Interviewer: The target's only tryptophan sits on a helix at the binding site, among leucines and acidic residues. The protein is a polymerase nucleotidyl transferase domain-containing protein from the Parcubacteria group, and the binder is a nanobody.

The target sequence is: MSQLSKQDKNALDEFKKKLADSSKYDLPNLILFGSKARGNARKNSDLDLLIIFKKLTPQKRWLVSDLATEIFLEREIDISPHVYSKKEYEDFLKLQTPFTLSIKKEGITV

The starting nanobody is: QVQLVESGGGLVQAGDSLRLSCAASGLTLSGNVMGWFRQAPGREREFVASIGRYAGYAYGTDSVKGRFAISRDNAKNTMYLQMNSLKPEDTAVYYCAAAQVTSSGSKYAYWGQGTQVTVSS

In silico complex, binder last:
């Protein structure tokens, strides 16, 4: 089960809203992973997010990085983004590494 | 040592304009996410506007959209908040802030001391 505080949920909601406002026609899929998804997070653990765009551009990487940093400034919640295109992510899942298997087992669409 | 110094606040009437400045030393503004925040008496500090490290990304909270504009002058290492059509509800201490991201991904926040903006009806 995920281990999200109210502050974590508020930060994610704002991040999603700002991302949607800036990415009108290519809204990404967001998957929470890491200790907050597993339920064994320490206090002040990052929010680890996979962010999957249908089509990825440098501008989208920059947007995500700036929004995560703005949320940190506003709310002191540290979102750690991991950005992929849909094709990159699907190809990545085919490798069946310990990491990709953990995403399938513990990842939470948010 | 990072220092952020706000200026340009003051007492104005509703409908007036002001431009706030945030001068930075010890930190290059173009390499960092910058923001304006405000705090009215008895209220929590709230986000006003931010400008990203990379071109084309500036955000403003809904209550100031269309009235306030954030900008940056990299040559002067200074950020601005242009405030138009001021309302009494905009009365607050305004703070500039910066978020630095290290190569390891660690984030650090820096805050100025604030400048008072008072809008009378």
């Amino acid at each position: 089960m995920s281990q999200l505080s109210k502050q974590d949920k508020n930060a994610l909601d704002e991040f999603k809203k700002k991302l949607a406002d800036s990415s009108k026609y290519d809204l990404p899929n967001l998957i929470l992973f890491g200790s907050k998804a597993r339920g064994n997070a320490r206090k002040n653990s990052d929010l680890d997010l996979l962010i999957i765009f249908k089509k990825l551009t440098p501008q989208k990487r920059w947007l995500v990085s700036d929004l995560a940093t703005e949320i940190f400034l506003e709310r002191e919640i540290d979102i750690s983004p991991h950005v992929y295109s849909k094709k990159e992510y699907e190809d990545f899942l085919k490798l069946q590494t310990p990491f990709t298997l953990s995403i399938k087992k513990e990842g939470i669409t948010v | 040592q990072v220092q952020l110094v706000e200026s340009g606040g003051g007492l104005v009437q509703a409908g007036d304009s002001l431009r706030l400045s945030c001068a930075a030393s010890g930190l290059t503004l173009s390499g960092n996410v910058m923001g304006w925040f405000r705090q009215a008496p008895g209220r929590e500090r709230e986000f006003v506007a931010s400008i990203g490290r990379y071109a084309g990304y500036a955000y403003g909270t809904d209550s100031v959209k269309g009235r306030f504009a954030i900008s940056r002058d990299n040559a002067k290492n200074t950020m601005y908040l242009q405030m138009n059509s001021l309302k009494p509800e905009d009365t607050a201490v305004y703070y500039c802030a910066a978020a630095q991201v290290t190569s390891s991904g660690s984030k650090y926040a820096y805050w100025g001391q604030g400048t008072q903006v008072t809008v009378s009806s």

Designer: Numbering runs sequentially along each chain, without an antibody scheme. Every structure and binding outcome here comes from a prediction, and none is measured.

Interviewer: The nanobody's K107, in CDR3, lies against target T69 and F72, forms a salt bridge with D78 and hydrogen-bonds to the I79 backbone. Will K107E let it engage the target more strongly?

Designer: No, far less strongly, by prediction. No reliable pose emerges. Glutamate probably repels D78, and its charged side chain cannot donate a hydrogen bond to the backbone. We keep the starting design.

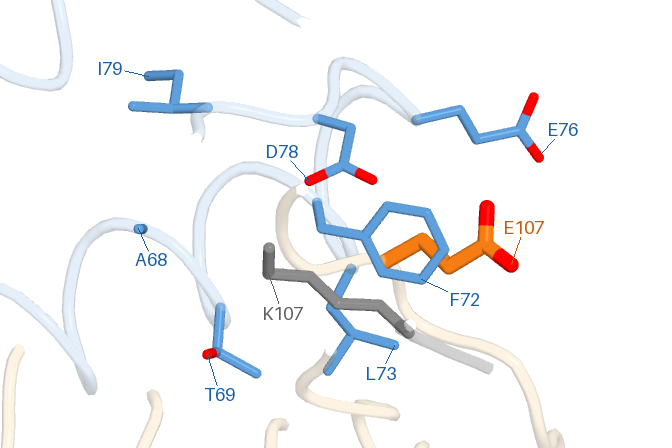
K107E overlaid on the earlier pose near target F72, D78 and I79, with the old side chain gray, the new one orange and target residues blue. Throughout, dashed lines are the polar contacts of just the one model drawn; only those that persist from model to model count as bonds in the text.

Interviewer: In the binder, CDR1's G35 grazes target L73, while CDR2's Y54 rests on W62 and D66, with a backbone hydrogen bond to D66. Is the G35T/Y54R version a better binder than the running best?

Designer: No, it's predicted to be much poorer, with no dependable pose. Threonine may crowd the space at 35, or arginine may replace the aromatic packing badly. This pair cannot tell us which.

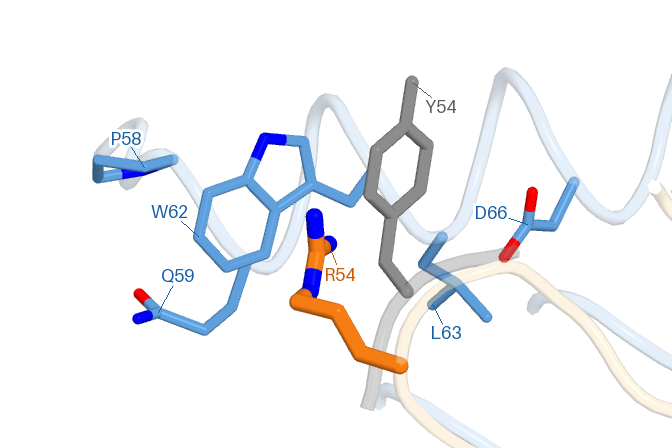
Y54R overlaid on the earlier pose near target W62, L63 and D66.

Interviewer: The binder's G52, in CDR2, only brushes target D66. Is binding better after G52L, or not?

Designer: Better, yes, by a large predicted margin. Leucine nestles against D66, L67 and E70, apparently filling space that glycine leaves empty. Binder R53 gains target W62, and Y54 gains Q59 and L63. R53's hydrogen bond to S65 goes, as do the contacts of binder A97 with L73 and V101 with T69. This becomes the running best.

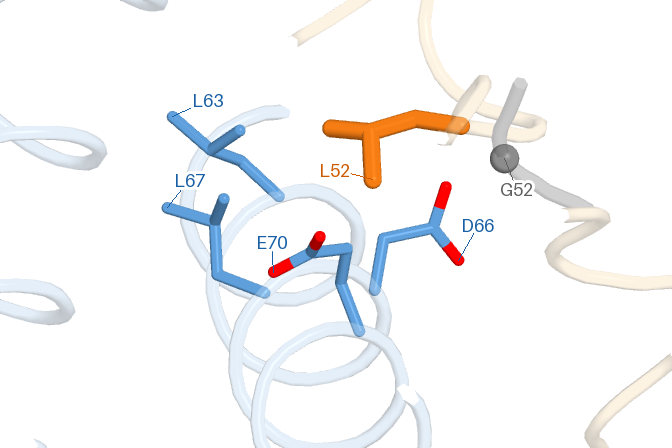
G52L beside target L63, D66, L67 and E70.

Interviewer: Binder Y59, also in CDR2, now spans target K18, L67 and E70. Will Y59I strengthen the engagement?

Designer: No, the prediction is far weaker. Isoleucine retains only K18, and seems to lack the ring's reach across the helix. R53 recovers its bond to S65 and A97 its contact with L73, but that doesn't compensate. Tyrosine stays.

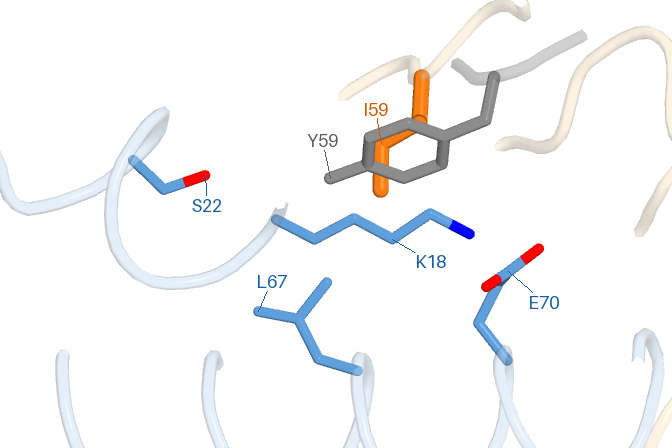
Y59I beside target K18, S22, L67 and E70.

Interviewer: The binder's new L52 sits against target D66, L67 and E70. Does L52F make a better binder than the running best?

Designer: No, a much poorer one is predicted, and its placement is uncertain. A rigid, wide ring may not fit where leucine does.

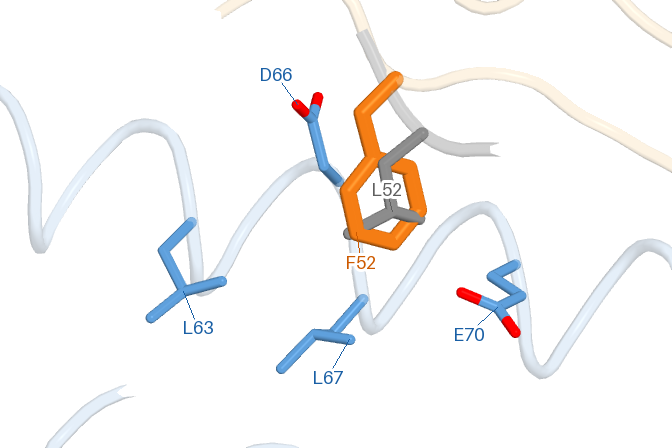
L52F beside target D66, L67 and E70.

Interviewer: Back to binder G35, with its faint contact to target L73. Is binding better after G35A alone, or not?

Designer: It's far worse in the prediction, with no convincing pose. So slight a contact doesn't explain that, though there may be no room for even a methyl group. Crowding would also fit the threonine candidate.

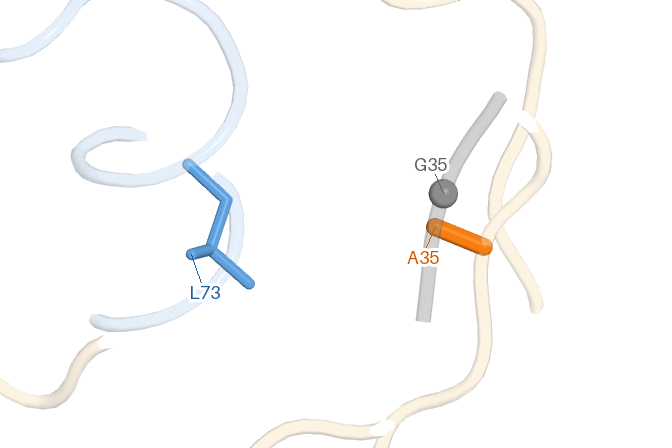
G35A near target L73.

Interviewer: Will L52M, replacing the binder's leucine against target D66, L67 and E70, give a stronger hold?

Designer: No, the expected hold is much weaker, and no pose is trustworthy. Methionine is hydrophobic and similar in size, so I infer that leucine's branched shape matters too.

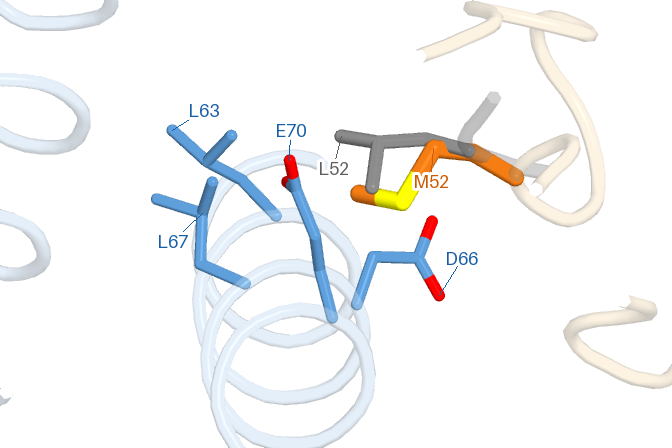
L52M beside target D66, L67 and E70.

Interviewer: Binder Y54 touches target Q59, W62, L63 and D66, with its backbone bond to D66. Y59 covers K18, L67 and E70. Is the Y54P/Y59F version a better binder?

Designer: No, it's modelled as far poorer. Proline keeps only W62, phenylalanine keeps K18 and L67 but loses E70, and binder A97 regains L73. Proline has no backbone NH to donate, and phenylalanine lacks tyrosine's hydroxyl. Either substitution could be responsible, and we keep neither.

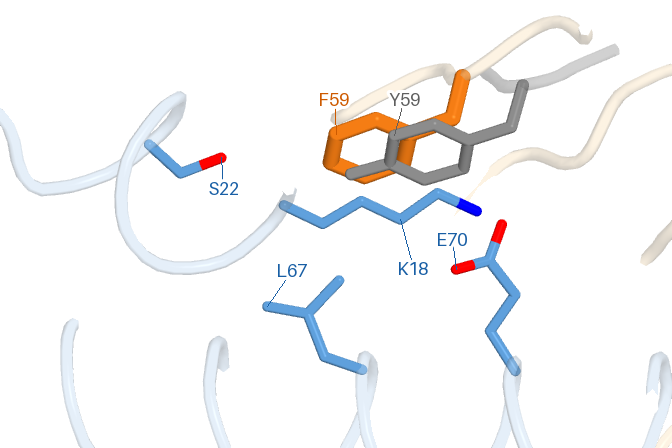
Y59F beside target K18, S22, L67 and E70.

Interviewer: Is binding better after L52H, or not? The binder's leucine there still contacts target D66, L67 and E70.

Designer: It's computed to be much worse, without a credible pose. Histidine's flat, polar ring is probably a poor substitute for a branched hydrocarbon against L67.

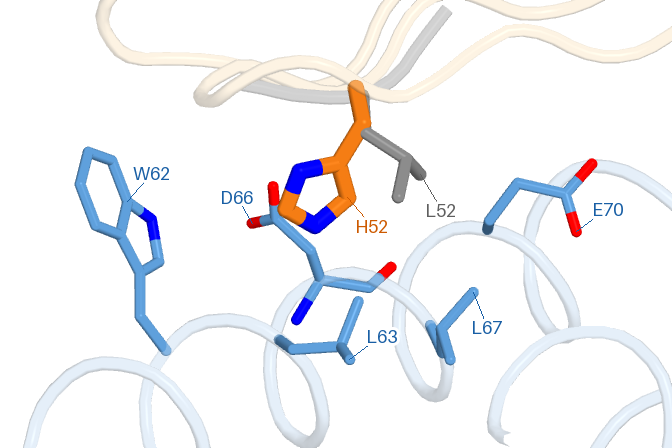
L52H overlaid on the earlier pose near target D66, L67 and E70.

Interviewer: The binder's Y108, in CDR3, just skims target F72. Will Y108W let it engage more strongly?

Designer: No, far less strongly in the prediction, which settles on no clear pose. The original contact offers little explanation. The larger ring might disturb the loop carrying K107, so tyrosine stays.

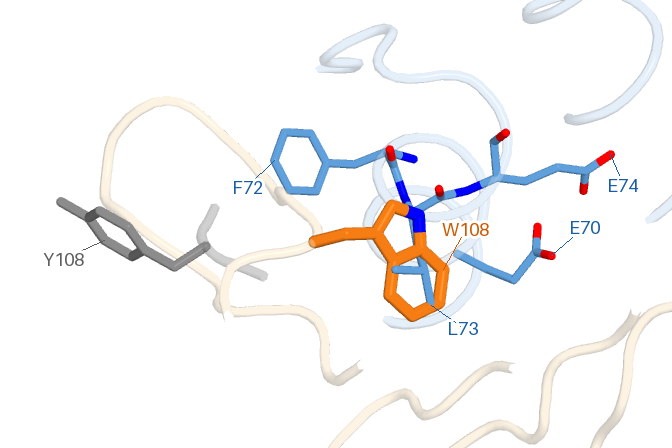
Y108W overlaid on the earlier pose near target F72, L73 and E74.

Interviewer: Binder L29, in CDR1, has no consistent contact with the target, and Q100, in CDR3, hardly reaches T69. Is the L29I/Q100G version a better binder than the running best?

Designer: Yes, it's predicted to be the better binder. Yet isoleucine makes no lasting contact and glycine only grazes T69, so the contacts don't account for it. The loops may settle more favorably, but neither substitution can be credited alone. Both join G52L in the running best.

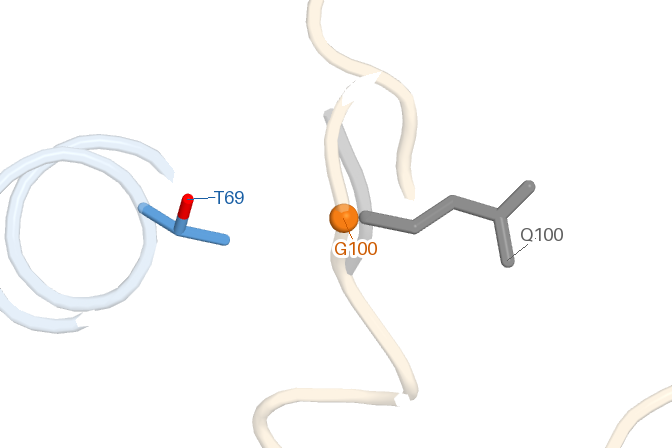
Q100G near target T69.

Interviewer: Binder K107 now lies along target A68, T69, F72 and D78, with its salt bridge to D78 and hydrogen bond to the I79 backbone. Is binding better after K107Y, or not?

Designer: Not better; the prediction is about unchanged. Tyrosine touches the same four residues and keeps the bond to I79, while binder A99 picks up F72. The salt bridge goes, so it appears dispensable when packing and hydrogen bonding remain. That suggests glutamate's trouble goes beyond losing a positive charge. We keep lysine.

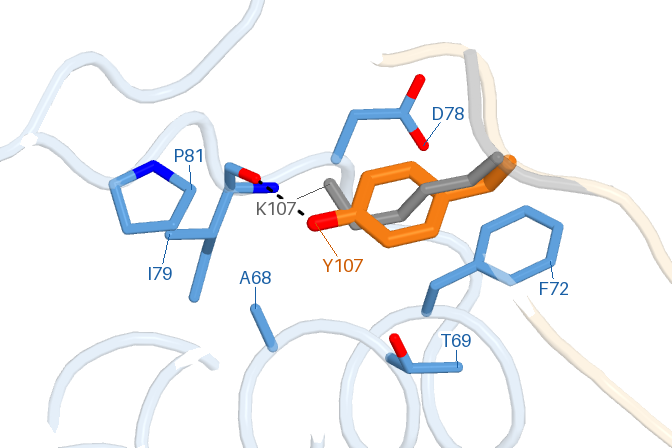
K107Y beside target A68, T69, F72, D78 and I79.

Interviewer: What about L52E, at the binder position facing target D66, L67 and E70? Will it engage more strongly?

Designer: No, predicted binding drops sharply and the pose becomes unreliable. A carboxylate between D66 and E70 probably meets repulsion, besides giving up leucine's fit against L67.

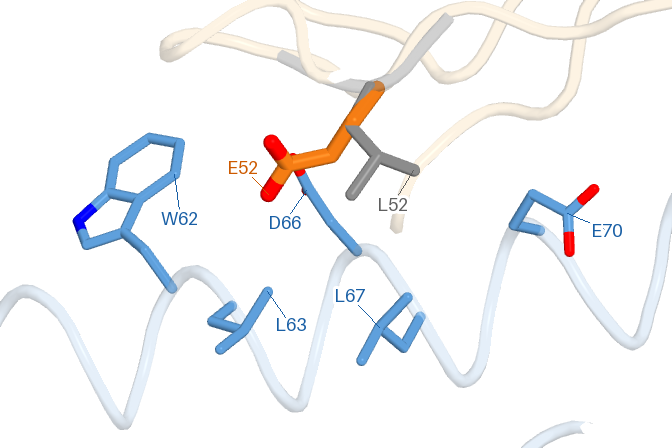
L52E overlaid on the earlier pose near target D66, L67 and E70.

Interviewer: The binder's M34, in CDR1, has only a marginal contact with target L73. Does M34L make a better binder?

Designer: No, they're on par in the prediction. Leucine's contact is just as marginal. This side chain probably faces the nanobody's core, where a similar hydrophobic residue can serve. Methionine stays.

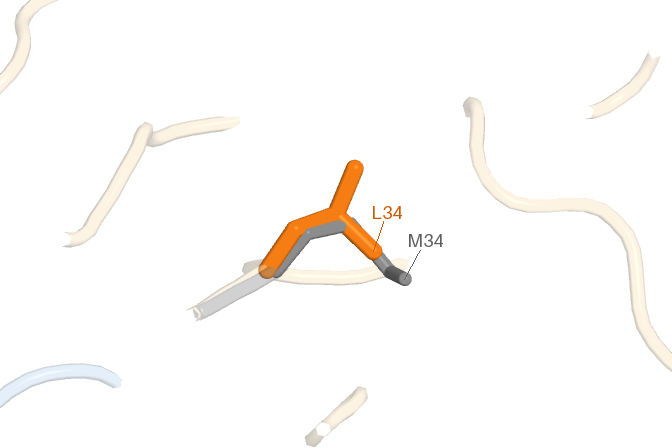
M34L, with no target residue close enough to be drawn.

Interviewer: In the binder's CDR2, S50 touches and hydrogen-bonds to target E70, and Y59 lies across K18, L67 and E70. Is binding better after S50A/Y59S, or not?

Designer: It's predicted to be far worse. Alanine still touches E70 but cannot hydrogen-bond to it. Serine at 59 supplies such a bond, yet loses the ring's packing. Binder Y57 also lets go of S22 and L63, while A97 regains L73. Lost packing would fit the Y59I result, though S50A may contribute. Neither is carried forward.

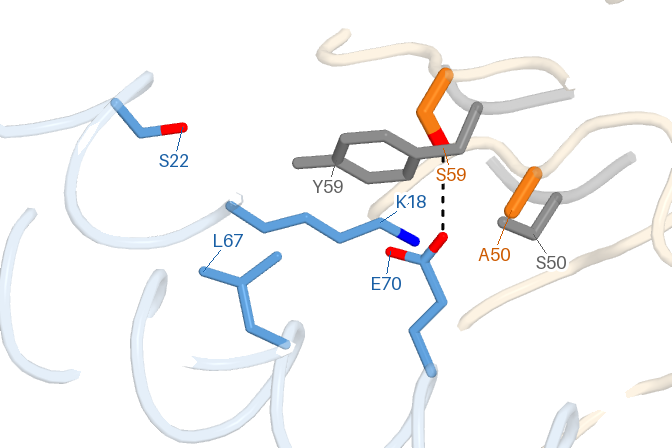
S50A/Y59S beside target K18, S22, L67 and E70.

Interviewer: Binder R53, in CDR2, leans on target W62 and D66, and holds D66 by both a salt bridge and a backbone hydrogen bond. Will R53I let the binder engage more strongly?

Designer: No, much less strongly, by prediction, with no well-defined pose. Isoleucine cannot pair with D66's charge, and probably lacks arginine's reach along the tryptophan.

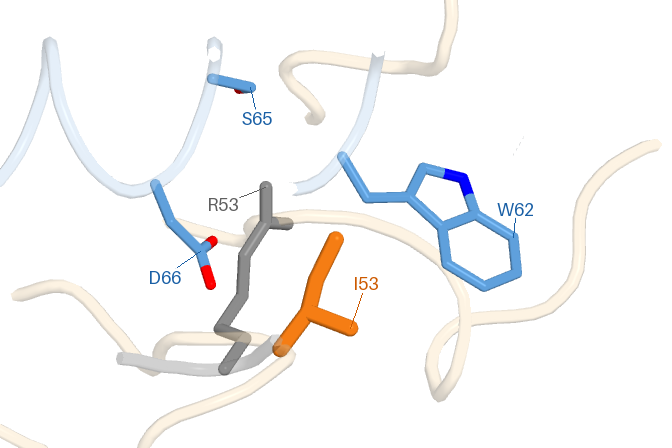
R53I near target W62, S65 and D66.

Interviewer: Which design comes out best overall?

Designer: The one carrying L29I/G52L/Q100G. It is predicted to bind far better than the start, with a confidently modelled interface.

Its sequence is: QVQLVESGGGLVQAGDSLRLSCAASGLTISGNVMGWFRQAPGREREFVASILRYAGYAYGTDSVKGRFAISRDNAKNTMYLQMNSLKPEDTAVYYCAAAGVTSSGSKYAYWGQGTQVTVSS

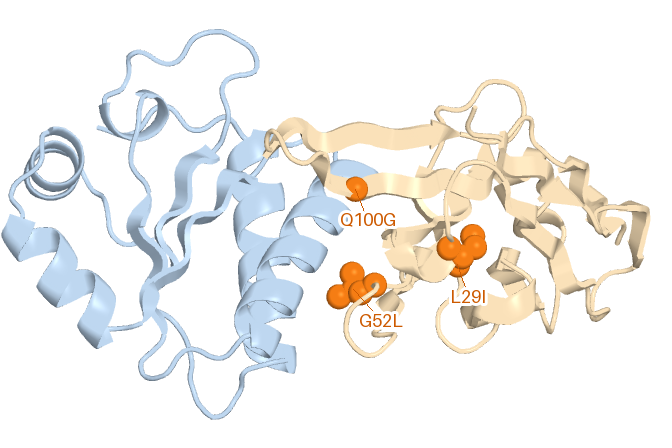
The final complex, with the target pale blue, the binder pale orange and the side chains that differ from the start as orange spheres.

Interviewer: So what does this target want from a binder?

Designer: The predictions favor a close fit along the helix running through target W62, D66, E70 and L73, with much of it supplied by CDR2. They favor leucine at binder position 52 against L67, arginine at 53 to pair with D66, and tyrosine at 59 spanning K18, L67 and E70. Binder S50 and Y54 add hydrogen bonds to E70 and D66, though neither is varied alone. At 107, lysine or tyrosine can lie along F72 and bond to the I79 backbone. Binder F37, A99 and W111 cover L73, and the I29 and G100 pair helps for reasons that remain unclear.

The predictions disfavor acidic side chains at 52 or 107, rings or methionine at 52, isoleucine at 53 or 59, and added bulk at 35 or 108, even though those two positions scarcely meet the target.